The starting design is a 125-residue nanobody that sets its CDR2 and CDR3 loops against the helices of a hemerythrin-like domain-containing protein from Betaproteobacteria. All structures and binding outcomes described here are predicted rather than measured.

Target: MIEWTPALSTGVALLDEHHKAIFQWLAELESATIDERTLFGVYAITRLKHYMREHFAAEEALMKAAGYPDLAAHMAEHAEFRAKLAELQLKSIGQDISIDTVRFLRGWLTNHISKTDMAYVPYLKS

Starting nanobody: QVQLVESGGGLVQAGGSLRLSCAASGFTIRNYTVAWFRRAPGKEREFVAAIFEDGDSTYYADSVKGRFTISRDHAKNTVSLQMNSLRPEDTAVYYCAATEFFSILLGRSNRYAYWGQGTRVTVSA

Predicted structure:
Amino acid sequence: MIEWTPALSTGVALLDEHHKAIFQWLAELESATIDERTLFGVYAITRLKHYMREHFAAEEALMKAAGYPDLAAHMAEHAEFRAKLAELQLKSIGQDISIDTVRFLRGWLTNHISKTDMAYVPYLKS
Amino acid sequence: QVQLVESGGGLVQAGGSLRLSCAASGFTIRNYTVAWFRRAPGKEREFVAAIFEDGDSTYYADSVKGRFTISRDHAKNTVSLQMNSLRPEDTAVYYCAATEFFSILLGRSNRYAYWGQGTRVTVSA
Repeated sequence: MIEWTPALSTGVALLDEHHKAIFQWLAELESATIDERTLFGVYAITRLKHYMREHFAAEEALMKAAGYPDLAAHMAEHAEFRAKLAELQLKSIGQDISIDTVRFLRGWLTNHISKTDMAYVPYLKS
Repeated sequence: QVQLVESGGGLVQAGGSLRLSCAASGFTIRNYTVAWFRRAPGKEREFVAAIFEDGDSTYYADSVKGRFTISRDHAKNTVSLQMNSLRPEDTAVYYCAATEFFSILLGRSNRYAYWGQGTRVTVSA
């Protein structure tokens, strides 16, 4: 089971709400039936793509304002994921979201939130 | 206050058409997924059609594909359901529902935070 916990807090309410929503989306994706993934699959990826664009913009703005030294590397990781989402969106047209796609999304998002994002947290504290 | 109000229900003969409307107040509908659900007498609420917040991407239950069309009017803050080639089994109370929550489970009624009161559609043989 993938869940947000207080140990993952960024200290910023907006970012924490975004992260909670992402974990909830992942749990829904894993619980969805094959028919539901086929029915809503491309829209689910499209919705995640739009949500992540807004979320990454908020993170990047806060990291920039805080002078986070690894901002460029963090933004590159965001850009790679956005490109991968566009690829997955195209591959999901008229198809079920594959198990490999579900595993990729879970692995990437969990790791990014729990590790990559945690590196900026000390810099947001002033 | 957030409200959804359905209109356009009524009595129609089989083969006829109706257009349902869902008017939103207290929020801008363009950033919401909006769906129509229906409940026939003695049955549970079932998914009919949805229009997603990503523009005008639409989806339909198999039972209504090719006969019903969902559309959004951003200027009027409304969503409409054009129902053609109506059949007696389309008889139901039709509900408009909305959510801002991004979810893969959008055919499930418990994923929608806002609901209208419903409009009755009766299709006579």

Numbering runs sequentially along each chain, without an antibody scheme. CDR2 rests on the target's Leu39, Phe40, Tyr43 and Arg47. CDR3 lays hydrophobic side chains around target Trp25, Leu29 and Ala44, and forms salt bridges to Glu28 and Glu36. This nanobody is the first working design, and a variant replaces it only by improving predicted binding.

The first design is S57N/F102G/I104V. Binder Ser57 touches target Tyr43, Phe102 covers target Ala21, Trp25, Arg47, Leu48 and Tyr51, and Ile104 meets target Glu28, Leu29, Arg37 and Ala44. Set against the working design, its predicted binding is inferior. No reliable pose emerges. Shrinking two hydrophobic side chains together may cost too much packing.

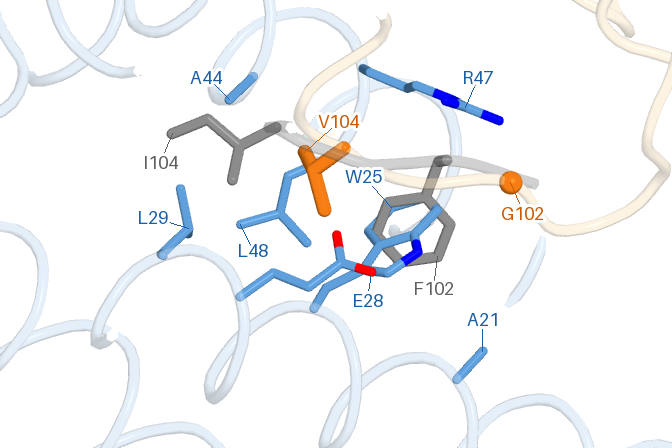
I104V and F102G, with old side chains gray, new ones orange and target residues, including Trp25, Leu29 and Arg47, blue. Throughout, dashed lines are the polar contacts of just the one model drawn; a bond that most other predictions lack is treated as absent in the text.

R111D reverses the charge of a binder residue that pairs with target Glu28. Relative to the working design, it makes the modelled interaction weaker. The binder has no dependable placement, plausibly because attraction to Glu28 becomes repulsion.

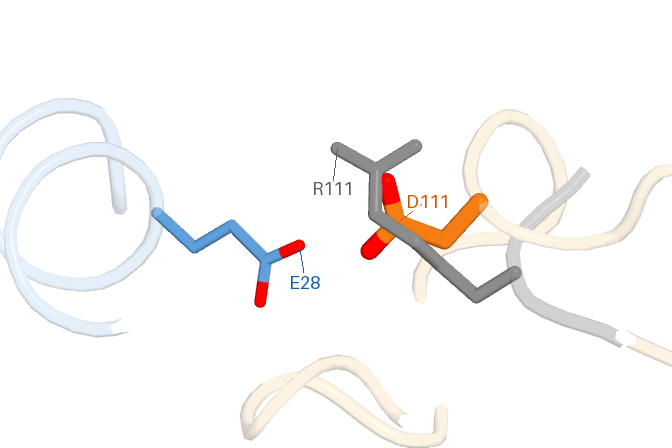
R111D beside target Glu28.

Y59D replaces a CDR2 ring lying on target Leu39 and Phe40. According to the model, it leaves binding about the same, so it is not kept. Asp59 still touches Leu39, suggesting that the ring's contact with Phe40 is dispensable in this design.

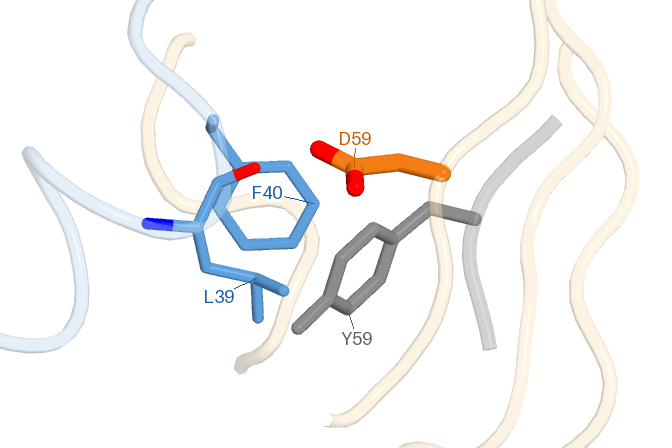
Y59D with target Leu39 and Phe40.

S103G/L106I/R108Y alters CDR3 residues that respectively hydrogen-bond to target Glu28, lean on Phe40 and pair with Glu36. This variant is predicted to be a weaker binder. Its pose is uncertain, but losing two polar links to the target's glutamates is a plausible cause.

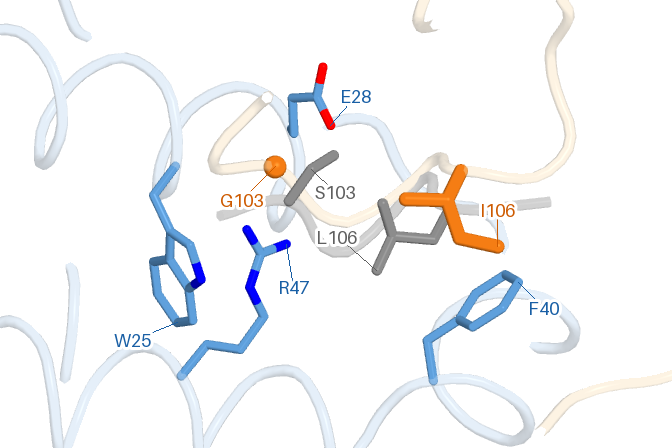
S103G and L106I near target Glu28 and Phe40.

G107L adds a side chain where CDR3 only grazes target Phe40. Computed engagement persists essentially unchanged. Leu107 reaches target Leu39 and Phe40, and binder Ile104 picks up target Trp25, so extra contacts need not bring a benefit. Gly107 stays.

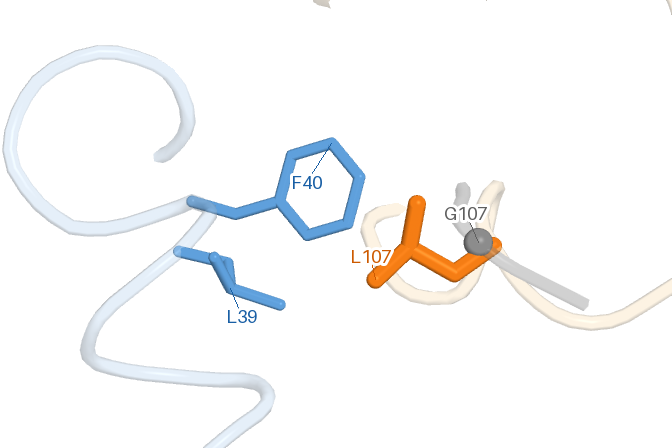
G107L with target Leu39 and Phe40.

R30S/G107F/R111D changes binder Arg30, which has no steady contact, along with the glycine near target Phe40 and the arginine paired with Glu28. With these mutations, engagement is expected to be impaired. No clear pose results, as with R111D alone, which may be explanation enough.

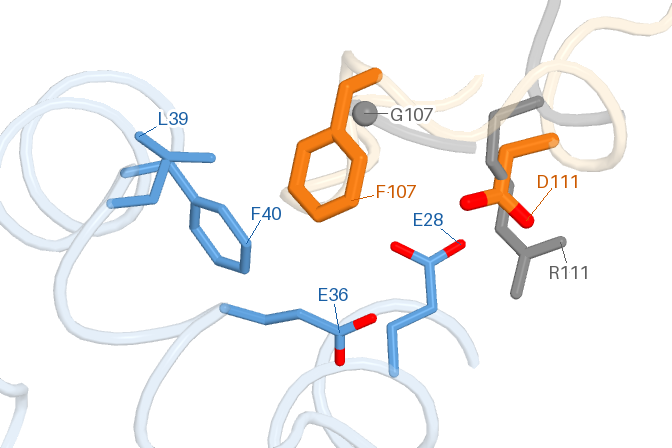
G107F and R111D near target Glu28, Glu36, Leu39 and Phe40.

E53Q/E100Y/R111N neutralizes the binder's salt-bridge partners for target Arg47 and Glu28, and replaces Glu100, which makes no lasting contact. Against the working design, predicted binding is inferior. The placement is unresolved, and the missing charge pairs are a likely reason.

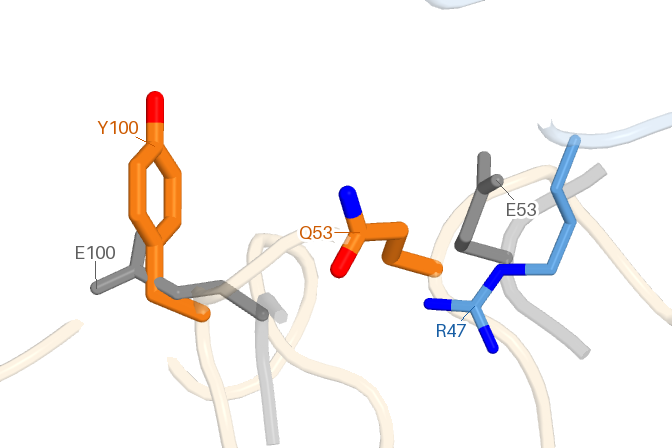
E53Q and E100Y around target Arg47.

T33A/F102D/L105R changes a CDR1 threonine that brushes target Arg47, the ring over Trp25 and its neighbors, and a leucine on Glu28 and Ala32. It makes the computed interaction weaker. There is no trustworthy pose, perhaps because two packing positions now carry charges that are costly to bury.

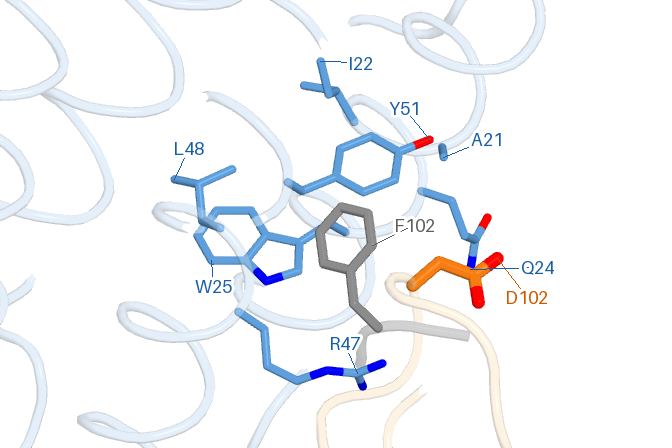
F102D among target Ala21, Trp25, Arg47, Leu48 and Tyr51.

S57H/I104Q/R111N affects the binder's contacts with target Tyr43, the Leu29 and Ala44 patch, and Glu28. According to the model, it decreases binding. No firm pose is found. A polar amide on that hydrophobic patch could contribute, as could the lost salt bridge.

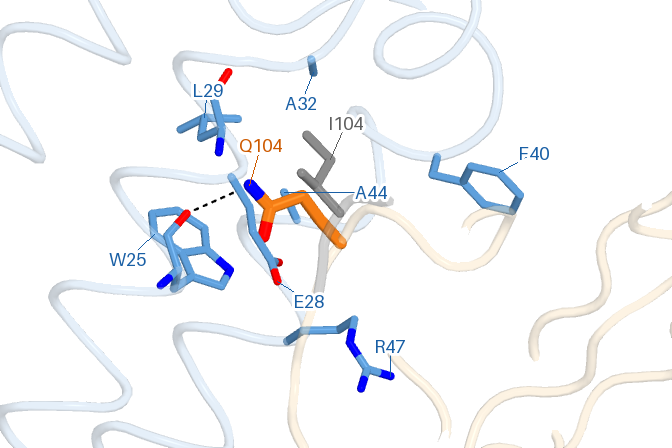
I104Q near target Trp25, Leu29, Phe40 and Ala44.

In T58L/Y59L/I104H, the original threonine's backbone hydrogen-bonds to target Tyr43, the tyrosine lies on Leu39 and Phe40, and the isoleucine faces Leu29 and Ala44. The variant is a weaker predicted binder. Its pose is unsettled, which fits a dislike of polar groups at binder position 104 without isolating it.

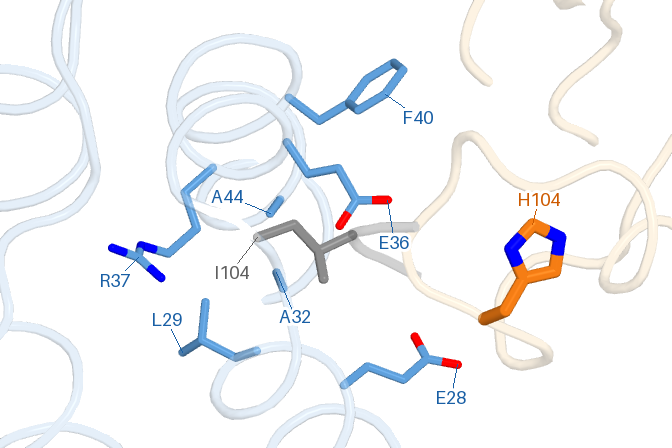
I104H, laid onto the earlier design's pose, near target Leu29, Phe40 and Ala44.

I104L shifts the branch point of the side chain touching target Glu28, Leu29, Arg37 and Ala44. Predicted engagement intensifies, and this becomes the working design. Leu104 trades Arg37 for target Trp25 and Phe40 and adds a backbone hydrogen bond to Glu28, while binder Leu105 reaches target Glu36. Leucine and isoleucine are the same size, so the gain probably comes from shape.

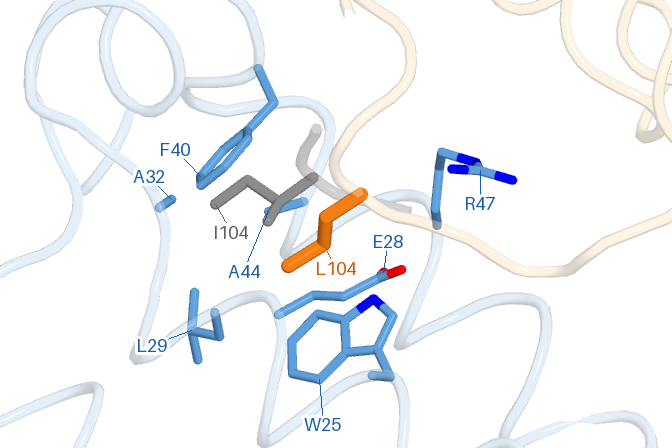
I104L among target Trp25, Glu28, Leu29, Phe40 and Ala44.

F52W/F101K/F102P replaces three binder rings: Phe52 on target Tyr43 and Arg47, Phe101, now without a steady contact, and Phe102 on the surface around target Trp25. With these mutations, engagement is expected to be enhanced, and all three carry forward. The pose shifts. Trp52 lies on target Arg47, Lys101 grazes target Glu17, and Pro102 makes a backbone hydrogen bond to target Trp25. Binder Phe47 and Leu106 gain target Phe40, though Leu104 loses its bond to Glu28. Proline may stiffen the loop and tryptophan may stack better on arginine, but neither is tested alone.

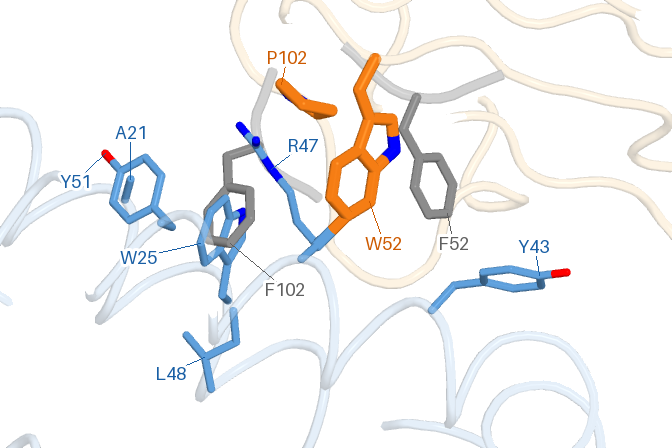
F102P and F52W near target Trp25, Tyr43 and Arg47.

In S57A/S103T/R108Q, binder Ser57 currently has no stable partner, Ser103 hydrogen-bonds to target Glu28, and Arg108 holds target Ser31 and Glu36. Set against the working design, predicted binding is far inferior. No convincing pose remains. Glutamine cannot form the salt bridge, and threonine's extra methyl may crowd Glu28.

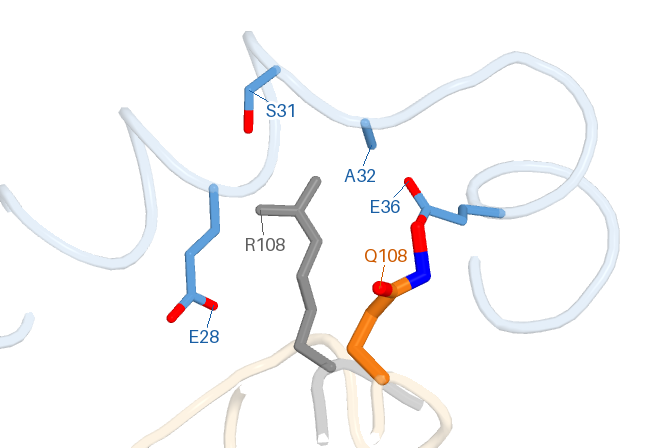
R108Q near target Ser31 and Glu36.

T33D/Y59F/T99P replaces two binder threonines lacking steady contacts and removes the hydroxyl from Tyr59, now on target Tyr43. It makes the modelled interaction far stronger and becomes the working design. In a shifted pose, binder Asp33 and Asp54 both pair with target Arg47, taking over from Glu53. Phe59 spans target Leu39, Phe40 and Tyr43, and binder Leu104 regains its bond to Glu28. Charge pairing and hydrophobic packing may both help, while any effect of Pro99, which has no consistent contact, is probably indirect.

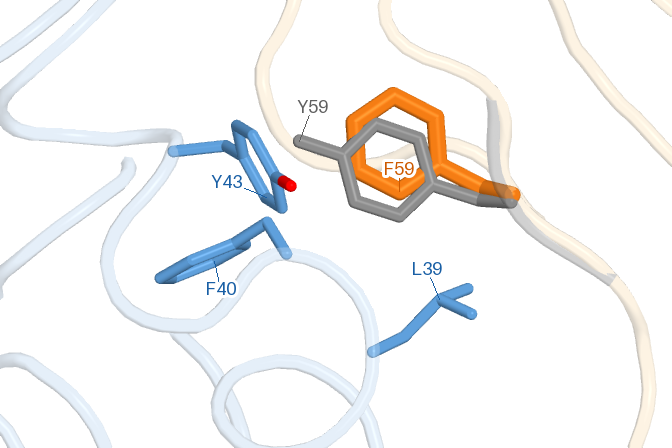
Y59F by target Leu39, Phe40 and Tyr43, with the earlier binder laid onto the variant's pose.

W52E/G55S/P102Y changes binder Trp52, now on target Tyr43 and Arg47, Gly55, without a regular contact, and Pro102, which skims Arg47. According to the model, it greatly decreases binding. Glu52 touches only Tyr43, and binder Asp54 and Lys101 lose their salt bridges to target Arg47 and Glu17. Tyr102 meets target Trp25 and hydrogen-bonds to Arg47, apparently too little compensation.

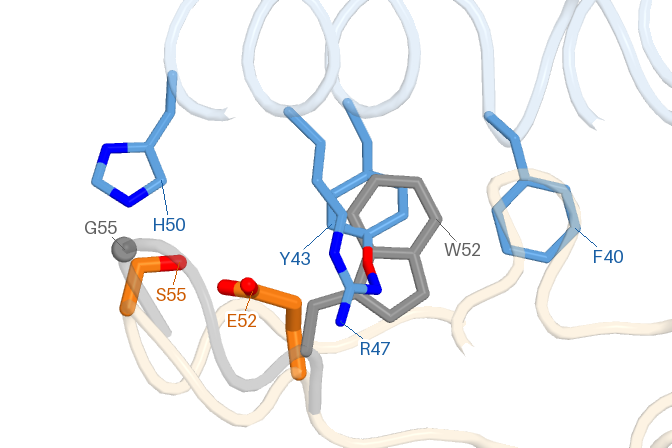
W52E and G55S near target Tyr43, Arg47 and His50.

W52L/S57Y/F59I alters three CDR2 residues on target Tyr43, with Trp52 also on Arg47 and Phe59 on Leu39 and Phe40. This variant is predicted to be a much weaker binder. The new residues keep the same partners, so their contacts alone do not explain it. Elsewhere, binder Leu104 loses packing against target Glu28 and Phe40, and Leu106 against Leu39, suggesting that reshaping CDR2 unsettles CDR3.

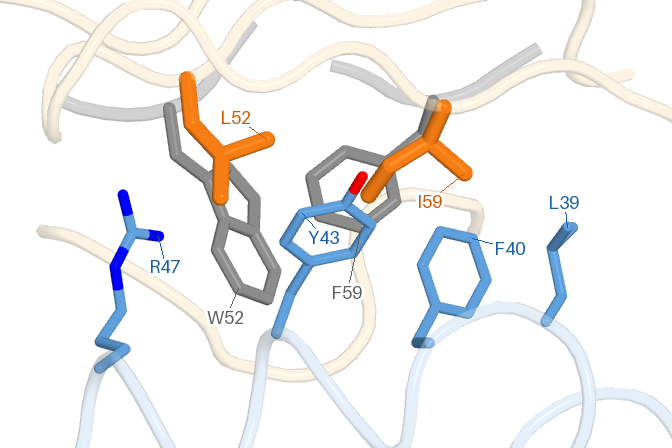
F59I and W52L with target Leu39, Phe40, Tyr43 and Arg47.

F59Y/L106I/S109P changes the binder ring spanning target Leu39, Phe40 and Tyr43, a leucine on Leu39, and a serine with no steady contact. Computed engagement wanes sharply. The pose moves: Tyr59 keeps only Tyr43, Ile106 turns to target Phe40 and Tyr43, and binder Asp54 loses target Arg47. The hydroxyl may suit this hydrophobic patch poorly, though the CDR3 mutations could equally be responsible.

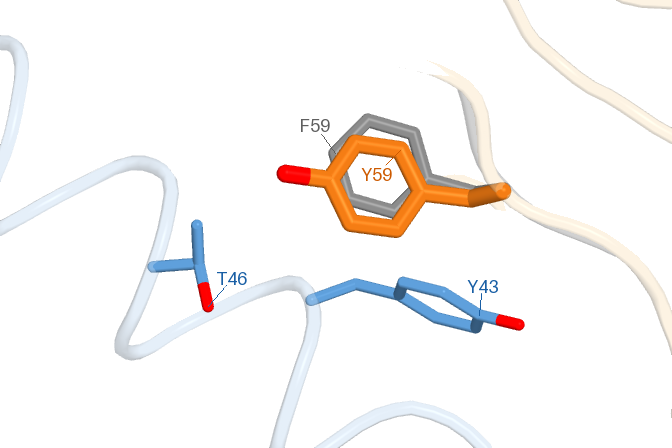
F59Y by target Tyr43 and Thr46, with the earlier binder laid onto the variant's pose.

The best design overall carries T33D/F52W/Y59F/T99P/F101K/F102P/I104L. It is predicted to bind far better than the start, with a confidently modelled interface.

Final nanobody: QVQLVESGGGLVQAGGSLRLSCAASGFTIRNYDVAWFRRAPGKEREFVAAIWEDGDSTFYADSVKGRFTISRDHAKNTVSLQMNSLRPEDTAVYYCAAPEKPSLLLGRSNRYAYWGQGTRVTVSA

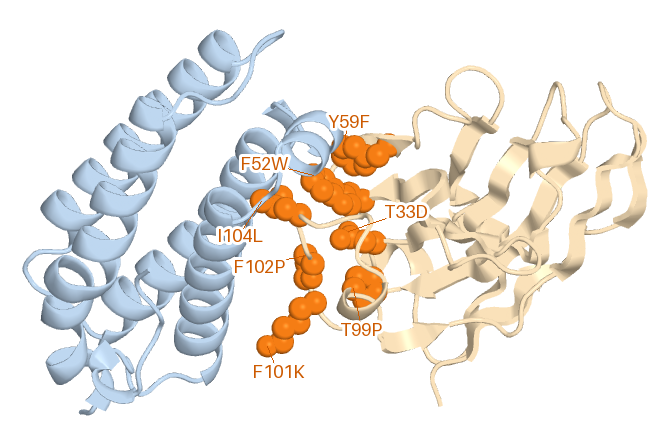
The final complex, with the target pale blue, the binder pale orange and side chains that differ from the start as orange spheres.

The predictions favor a hydrophobic center flanked by matched charges. Leucine at binder position 104, against target Trp25, Leu29, Phe40 and Ala44, is the only gain traced to a single mutation, and binder Leu105 and Leu106 extend its packing. In combination, the predictions also favor tryptophan at 52 against target Tyr43 and Arg47, phenylalanine at 59 across Leu39, Phe40 and Tyr43, and proline at 102, where an aromatic ring proves unnecessary.

Around that center, they favor acids at binder positions 33 and 54 for target Arg47, lysine at 101 for Glu17, serine at 103 for Glu28 and arginine at 108 for Glu36. They argue against an acid at 111 and, less directly, against polar residues at 104, replacing Ser103 and Arg108 together, or giving up the aromatic ring at 52.